The target is a DUF4488 domain-containing protein from Pseudoalteromonas.

Target sequence: MKCLVVSLLAFSSFSMANPLLGSWEFVEGKYAVDGGFVTAKAPELTSVKLITGTHFNYITQKNGEFHYAGGGKYVLTNQQFVETFSYGNIPSLLGKTMAFDYKIDGNLWHHSLTENGKLIEAEVWRKIK

Starting nanobody, numbered sequentially along the chain: QVQLVESGGGLVQAGGSLRLSCAASERLSSNYAMGWFRQAPGKEREFVAAIRWSGGGADYADSVKGRFTISRDNNKNTISLQMNSLKPEDTAVYYCAAGLYWRFGYSAEDVVHWGQGTQVTVSS

In silico complex, binder last:
């Protein structure tokens, strides 16, 4: 009988699948302000976010014109996508780390930030094939 | 409602200095930055400088780097803009602004709160 040398290989069910790998397009976002939220939606705001095994980056346009870009490294845990900025056109973000909750629902990536139980930011991204 | 109140504008000779201040009526959340835009006659509002509450330092428009310094006083919900080596082209109405910092760059369209503005005039 073969030992269960539980070969990590033989247990290929040990998937290191990163559900965020790939290309994503911005659908919509809402961002807390005093007394409510401001919203942003495609196509008025458009963005592509590219996720590799180690890095994220994005380029955002508003009304067809360049708006901002950023990128860096990330760490993915069971519940959070943690970005650390290394480059972009907003220098004061460099070196900053932000931890977002995420949820995948079909081809949608729900991406949010909460502080003290209060929603600060929520975005929806759609997978690009 | 957050209100932003500017002070410190005025008339100054070229090469001179001014210091602007802006006070927020209450503490802004950590997802905000405060800063300054300016508008010369017949032109669009343009970004000058901004600073984050959660650290990370300050950002400046290229036209003012090395001459202007933005700072904050967390205890008073106040930012200041030290303007040195002023030039006639710095003449404008200066507006205090607060906006969602990391999402949209420093576009005037993304500002959430505006002050009423303070005139800065640099004579040659």
């Amino acid at each position: 009988m073969k030992c269960l040398v539980v070969s990590l290989l033989a247990f290929s069910s040990f998937s290191m699948a990163n559900p965020l790998l790939g290309s994503w397009e911005f659908v919509e976002g809402k961002y807390a302000v005093d007394g409510g939220f401001v919203t942003a939606k495609a196509p008025e705001l458009t963005s592509v976010k590219l996720i590799t095994g180690t890095h994220f980056n994005y380029i955002t346009q508003k009304n067809g014109e360049f708006h901002y870009a950023g990128g860096g490294k990330y760490v993915l845990t069971n519940q959070q996508f943690v970005e650390t900025f290394s480059y972009g056109n907003i220098p004061s973000l460099l070196g900053k780390t932000m931890a977002f909750d995420y949820k995948i629902d079909g081809n949608l990536w729900h991406h949010s930030l909460t502080e003290n139980g209060k929603l600060i930011e929520a975005e929806v991204w759609r997978k690009i094939k | 409602q957050v209100q932003l109140v500017e002070s410190g504008g005025g008339l100054v000779q070229a090469g001179g200095s001014l210091r602007l201040s802006c006070a927020a009526s209450e503490r802004l959340s950590s997802n905000y930055a405060m800063g300054w835009f300016r508008q010369a006659p017949g032109k669009e509002r343009e970004f000058v400088a901004a600073i984050r509450w959660s650290g990370g330092g300050a950002d400046y428009a290229d036209s003012v780097k090395g001459r202007f310094t933005i700072s904050r006083d967390n205890n008073k919900n106040t930012i200041s803009l030290q303007m040195n080596s002023l030039k006639p082209e710095d003449t404008a109405v200066y507006y205090c602004a607060a906006g969602l910092y990391w999402r949209f760059g420093y576009s005037a369209e993304d500002v959430v709160h505006w002050g009423q503005g303070t005139q800065v005039t640099v004579s040659s």

All structures and rankings here were computed, and none was measured in an experiment.

Trial 1 combined D59V in the binder's CDR2 with E109Q and D110T in CDR3, and it ranked far lower than its parent, the starting design. D59 had hydrogen-bonded to the side chain and backbone of target S92, while E109 and D110 had formed salt bridges with target K62. The variant had no reliable pose. Losing these carboxylates was a plausible cause, though their separate effects were unknown.

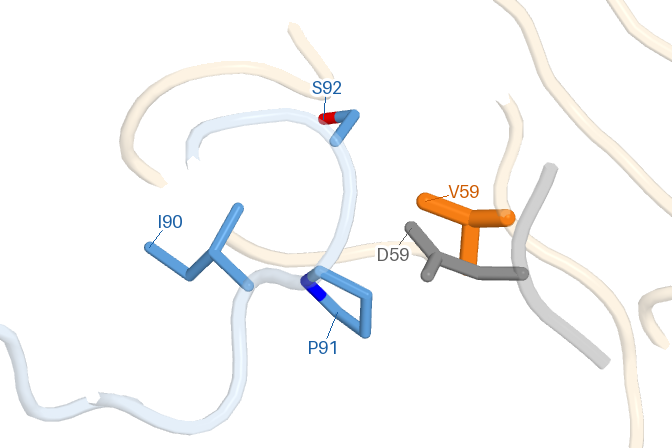
D59V beside target I90, P91 and S92, with the old side chain in gray, the new one in orange and target residues in blue. These views use one predicted model apiece and draw its polar contacts as dashes; a bond that most other predictions lack is treated as absent in the text.

Trial 2 paired N31G in CDR1 with D110P and also ranked far below the parent. N31 had hydrogen-bonded to the backbone of target A32 and rested against target I120. Glycine has no side chain for either job, and proline could not keep the salt bridge to target K62. Both can also alter a loop's shape, but the pose was too uncertain to tell.

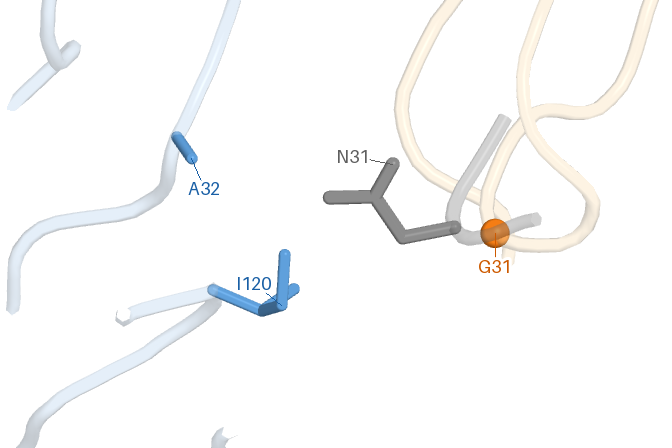
N31G near target A32 and I120, with the variant overlaid on the parent's pose.

In trial 3, S30G, R103V and E109Q together ranked lower. S30 in CDR1 had hydrogen-bonded to target E115, and R103 in CDR3 had lain against target Y31 while forming salt bridges with target E121 and E123. The substitutions removed those polar groups and the charge at 109, which may explain why the variant could not be placed with confidence.

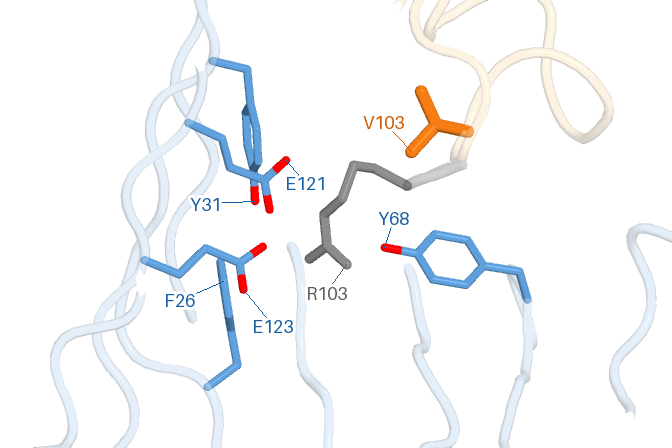
R103V, superimposed on the parent's pose, among target F26, Y31, Y68, E121 and E123.

Trial 4 made R52Q in CDR2 and F104L in CDR3, and the design ranked far higher. R52 had leaned on target L93, whereas Q52 hydrogen-bonded to target S92 and K96. A neutral amide probably suited the neighborhood of that lysine better than a positive charge. F104 had contacted target Y31, H67 and Y68, but L104 only grazed target I90.

The whole pose shifted too, bringing binder Q1 to target D34, binder D59 to target P91 and binder Y101 to target K96. This trial could not separate the substitutions, and both went into the new parent.

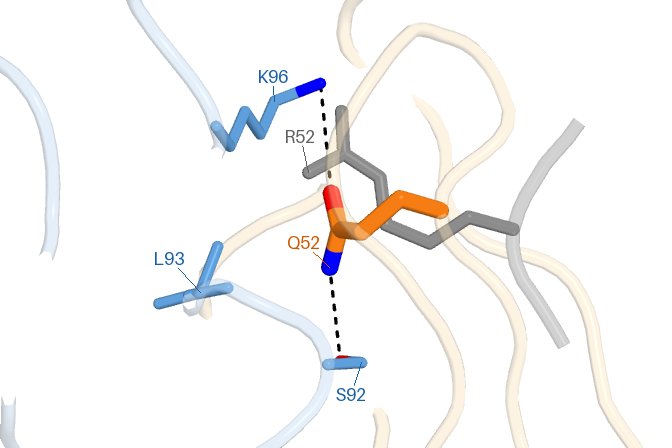
R52Q with target S92, L93 and K96.

Trial 5, with S54V and G57N in CDR2 and Y101F in CDR3, ranked far lower. V54 and N57 kept their backbone hydrogen bonds to target K96 and S92, respectively. The clearest change was at 101, where tyrosine had nestled against target L93, K96 and M98 and phenylalanine merely brushed target I90. That lost packing may have mattered, but the CDR2 substitutions could also have been responsible.

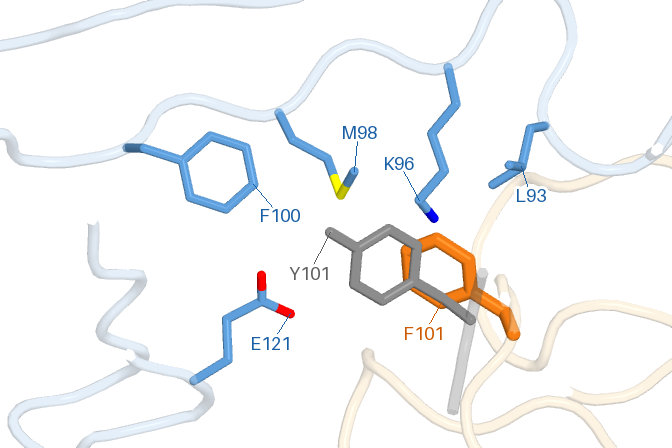
Y101F with target L93, K96, M98, F100 and E121.

Trial 6 tested A58L in CDR2 alone, and it ranked far below the parent. Alanine had made only glancing contact with target P91 and S92, and the leucine variant gave no dependable pose. With so little contact to lose, the likelier problem was extra bulk where CDR2 approached the target.

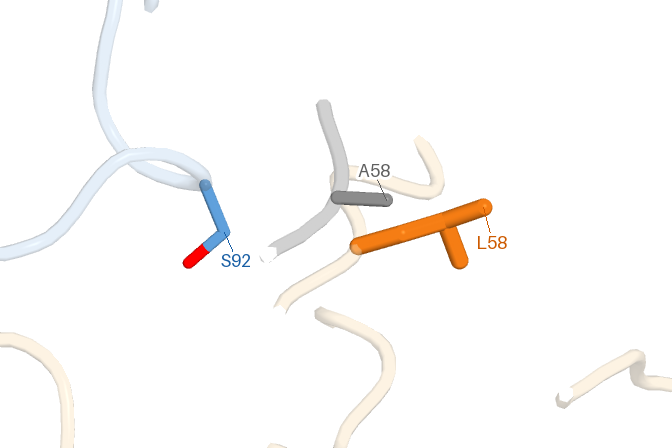
A58L next to target S92.

With G57I, trial 7 ranked far lower as well. The glycine's backbone had hydrogen-bonded directly to the backbone of target S92. No trustworthy pose emerged for the variant, but a branched side chain may have obstructed that close approach or changed how the loop turned.

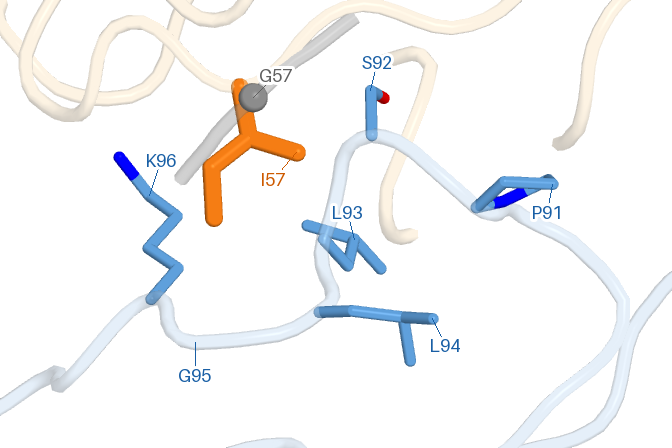
G57I laid onto the parent's pose, alongside the target stretch from P91 to K96.

Trial 8 put G57S at the same position and again ranked far lower. The backbone contact with target S92 could not be assessed because the binder's placement was uncertain. Since small, polar serine fared like isoleucine, the position probably depended on glycine itself, which can adopt backbone angles that other residues disfavor.

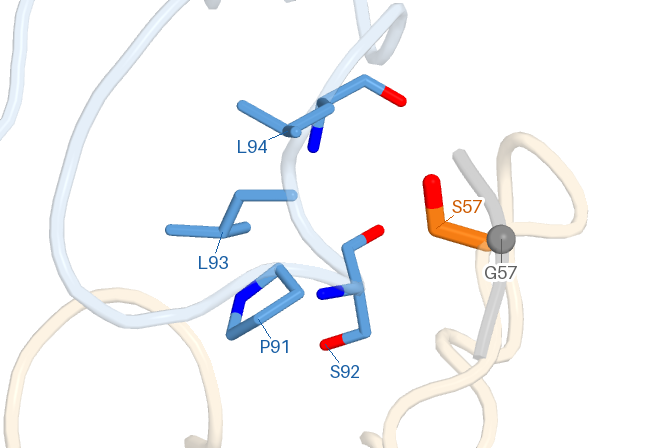
G57S overlaid on the parent's pose near target P91, S92, L93 and L94.

Q52G and Y101D, combined in trial 9, ranked lower than the parent. Glycine gave up the hydrogen bonds from Q52 to target S92 and K96. D101 stayed against target L93 and gained a salt bridge to K96, but no longer reached target M98. Elsewhere, binder G57 gained backbone bonds to target P91 and L94, while binder S54 and Y106 lost their bonds to target K96 and N89. The new contacts apparently did not make up for those lost.

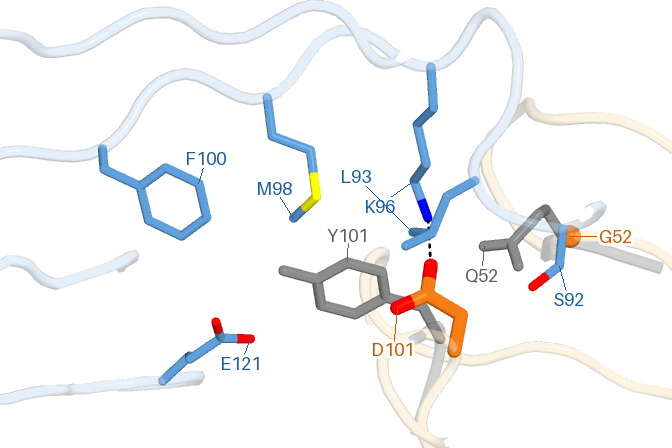
Y101D and Q52G with target S92, L93, K96, M98, F100 and E121.

Trial 10 introduced A58V, which ranked far lower. Valine scarcely touched target S92, and neighboring binder G57 lost its backbone hydrogen bond to that residue. Taken with A58L, this suggested that even modest bulk at 58 disturbed the fit of CDR2.

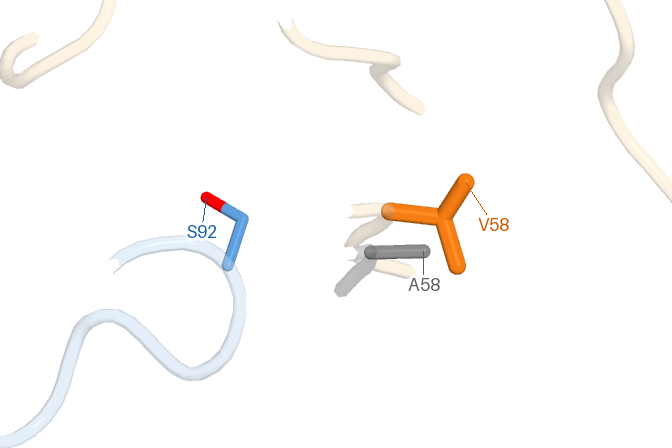
A58V beside target S92.

Trial 11 brought S29Y in CDR1 together with R103I and Y106R in CDR3, and it ranked higher. S29 had hardly reached target E115 and I120, while the larger tyrosine packed against both. In this parent's pose R103 had sat close to the like charge of target K62, and isoleucine removed that likely repulsion while settling against target Y68.

Y106 had hydrogen-bonded to the backbone of target N89 and I90, whereas R106 only skimmed target P91, so not every substitution necessarily helped. All three were carried forward in the new parent.

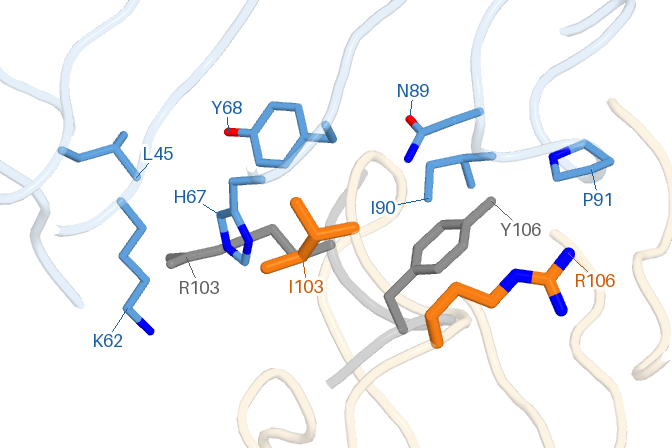
Y106R and R103I with target residues including K62, H67, Y68, N89, I90 and P91.

In trial 12, D59F alone ranked far lower. Phenylalanine lay against target P91 and S92 just as aspartate had. Binder D110 traded a hydrogen bond to target H67 for a salt bridge with target K62, and binder N31 gained a bond to the backbone of target I120. These contacts did not explain so large a drop.

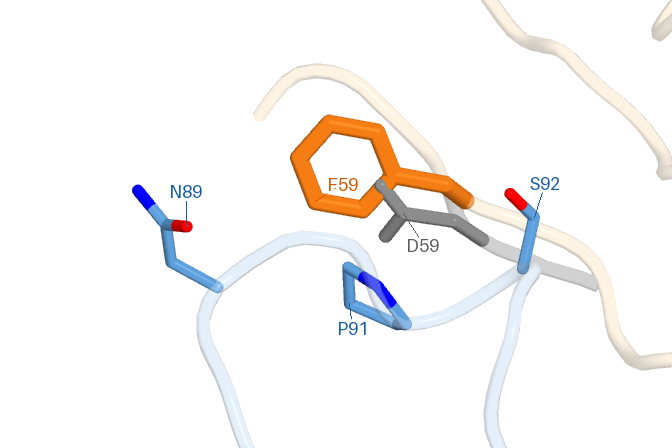
D59F near target N89, P91 and S92.

Trial 13 coupled G57Y with D59Q and ranked far below the parent. G57 had supplied the backbone bond to target S92, and D59 had rested on target P91 and S92. The variant had no reliable pose. Given the earlier substitutions at 57, losing glycine could have been enough, so little could be inferred about Q59.

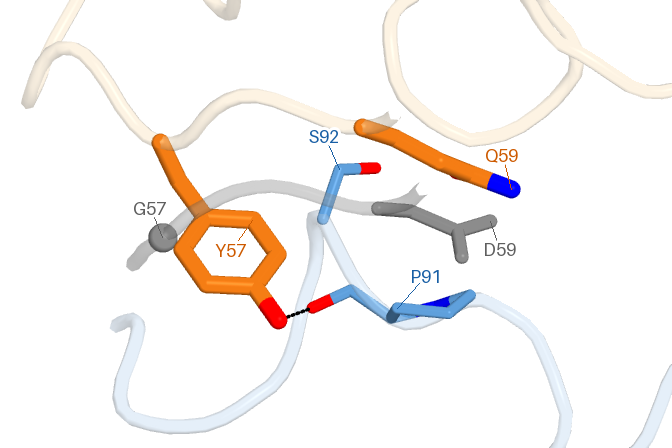
G57Y and D59Q beside target P91 and S92.

Trial 14 restored the starting residue with L104F, and it ranked higher, becoming the parent. Both side chains made only marginal contact with target I90 and S92, and binder D110 lost its hydrogen bond to target H67, so the contacts did not account for the gain. The aromatic ring may have supported the shape of CDR3. In hindsight, this pointed to R52Q as the likelier contributor in trial 4.

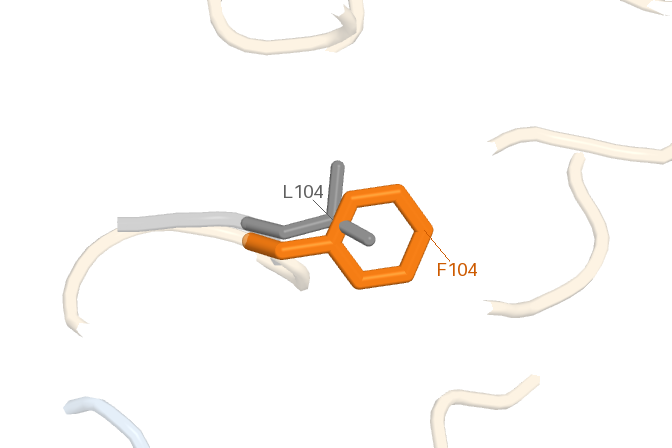
L104F, with no target residue close enough to be drawn.

Y32L in CDR1 and Q52D in CDR2 ranked lower in trial 15. Y32 had lightly touched target A32, V33 and D34, while leucine made no consistent contact. D52 formed a salt bridge with target K96 but lacked glutamine's hydrogen bond to target S92 and its packing on L93. Binder Q1 also lost its backbone bond to target D34. The shorter aspartate may have been unable to span S92 and K96, although Y32L could have shared the cost.

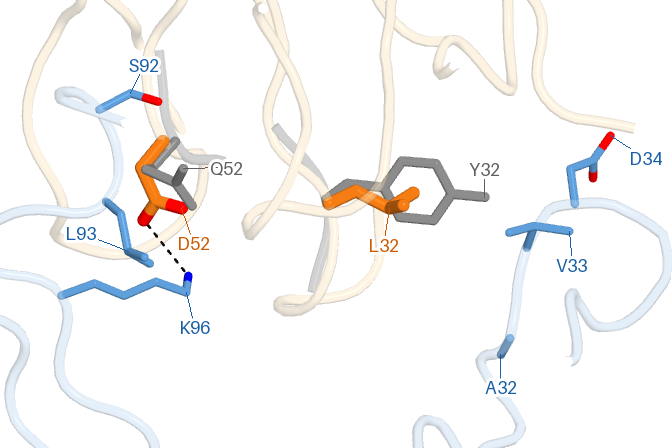
Q52D and Y32L with target A32, V33, D34, S92, L93 and K96.

Trial 16 made Y29S, Y101M and F104M, and the result ranked below the parent. Serine gave up most of the contact that Y29 had with target E115, K118 and I120. M101 still met target L93, K96 and M98 but lost target F85, and M104 remained as peripheral as phenylalanine. Reduced aromatic packing was a reasonable explanation, without singling out one position.

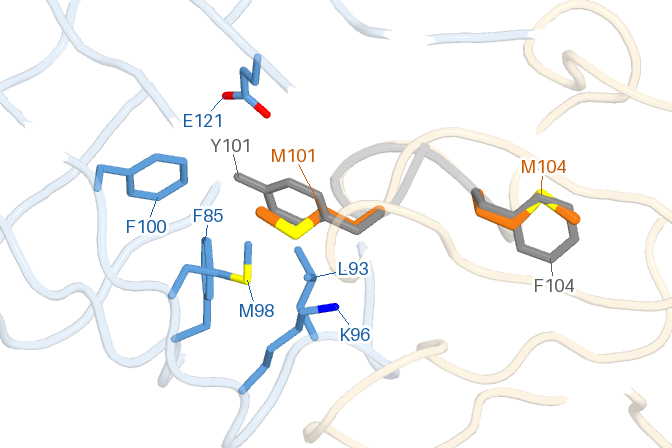
Y101M and F104M with target F85, L93, K96, M98, F100 and E121.

The best design overall came from trial 14. It carried S29Y, R52Q, R103I and Y106R, ranked far higher than the start and had a confidently predicted interface.

Final sequence: QVQLVESGGGLVQAGGSLRLSCAASERLYSNYAMGWFRQAPGKEREFVAAIQWSGGGADYADSVKGRFTISRDNNKNTISLQMNSLKPEDTAVYYCAAGLYWIFGRSAEDVVHWGQGTQVTVSS

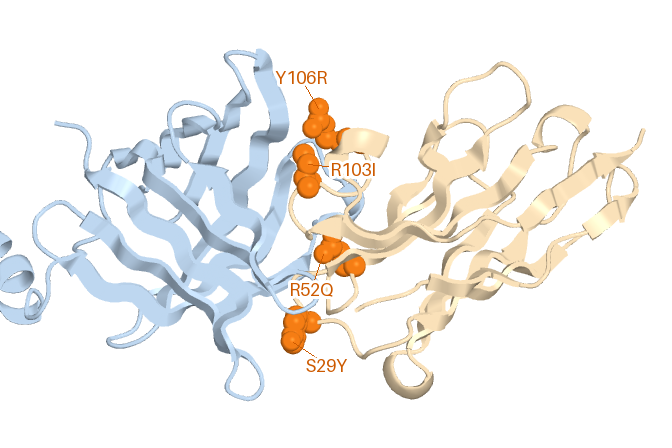
The whole final complex, with the target in pale blue, the binder in pale orange and side chains that differ from the start as orange spheres.

Against this target, the predictions favored a compact CDR2 fitted to the stretch from target P91 to K96. That meant a neutral glutamine at binder 52 bonding to target S92 and K96, glycine at 57 for the backbone contact with S92, a small alanine at 58 and aspartate at 59. The evidence was firmest at 57 to 59, where every single substitution tried ranked far lower.

Elsewhere they favored aromatic and hydrophobic packing, with binder Y101 on target F85, L93, K96 and M98, binder Y29 on target E115, K118 and I120, and an uncharged binder I103 on target H67 and Y68. Those preferences came from combined substitutions, whereas the advantage of phenylalanine over leucine at 104 was isolated. In the final model, binder L100 and W102 also covered target Y31, binder S30 hydrogen-bonded to target E115, and binder R106 reached the backbone of target H67 and lay against I90, though none was tested alone.

The predictions argued against any side chain at binder 57, added bulk at 58 and a hydrophobic replacement at 59. They also disfavored the designs that gave up hydrogen bonding or packing at 52 or 101 in exchange for a salt bridge to target K96.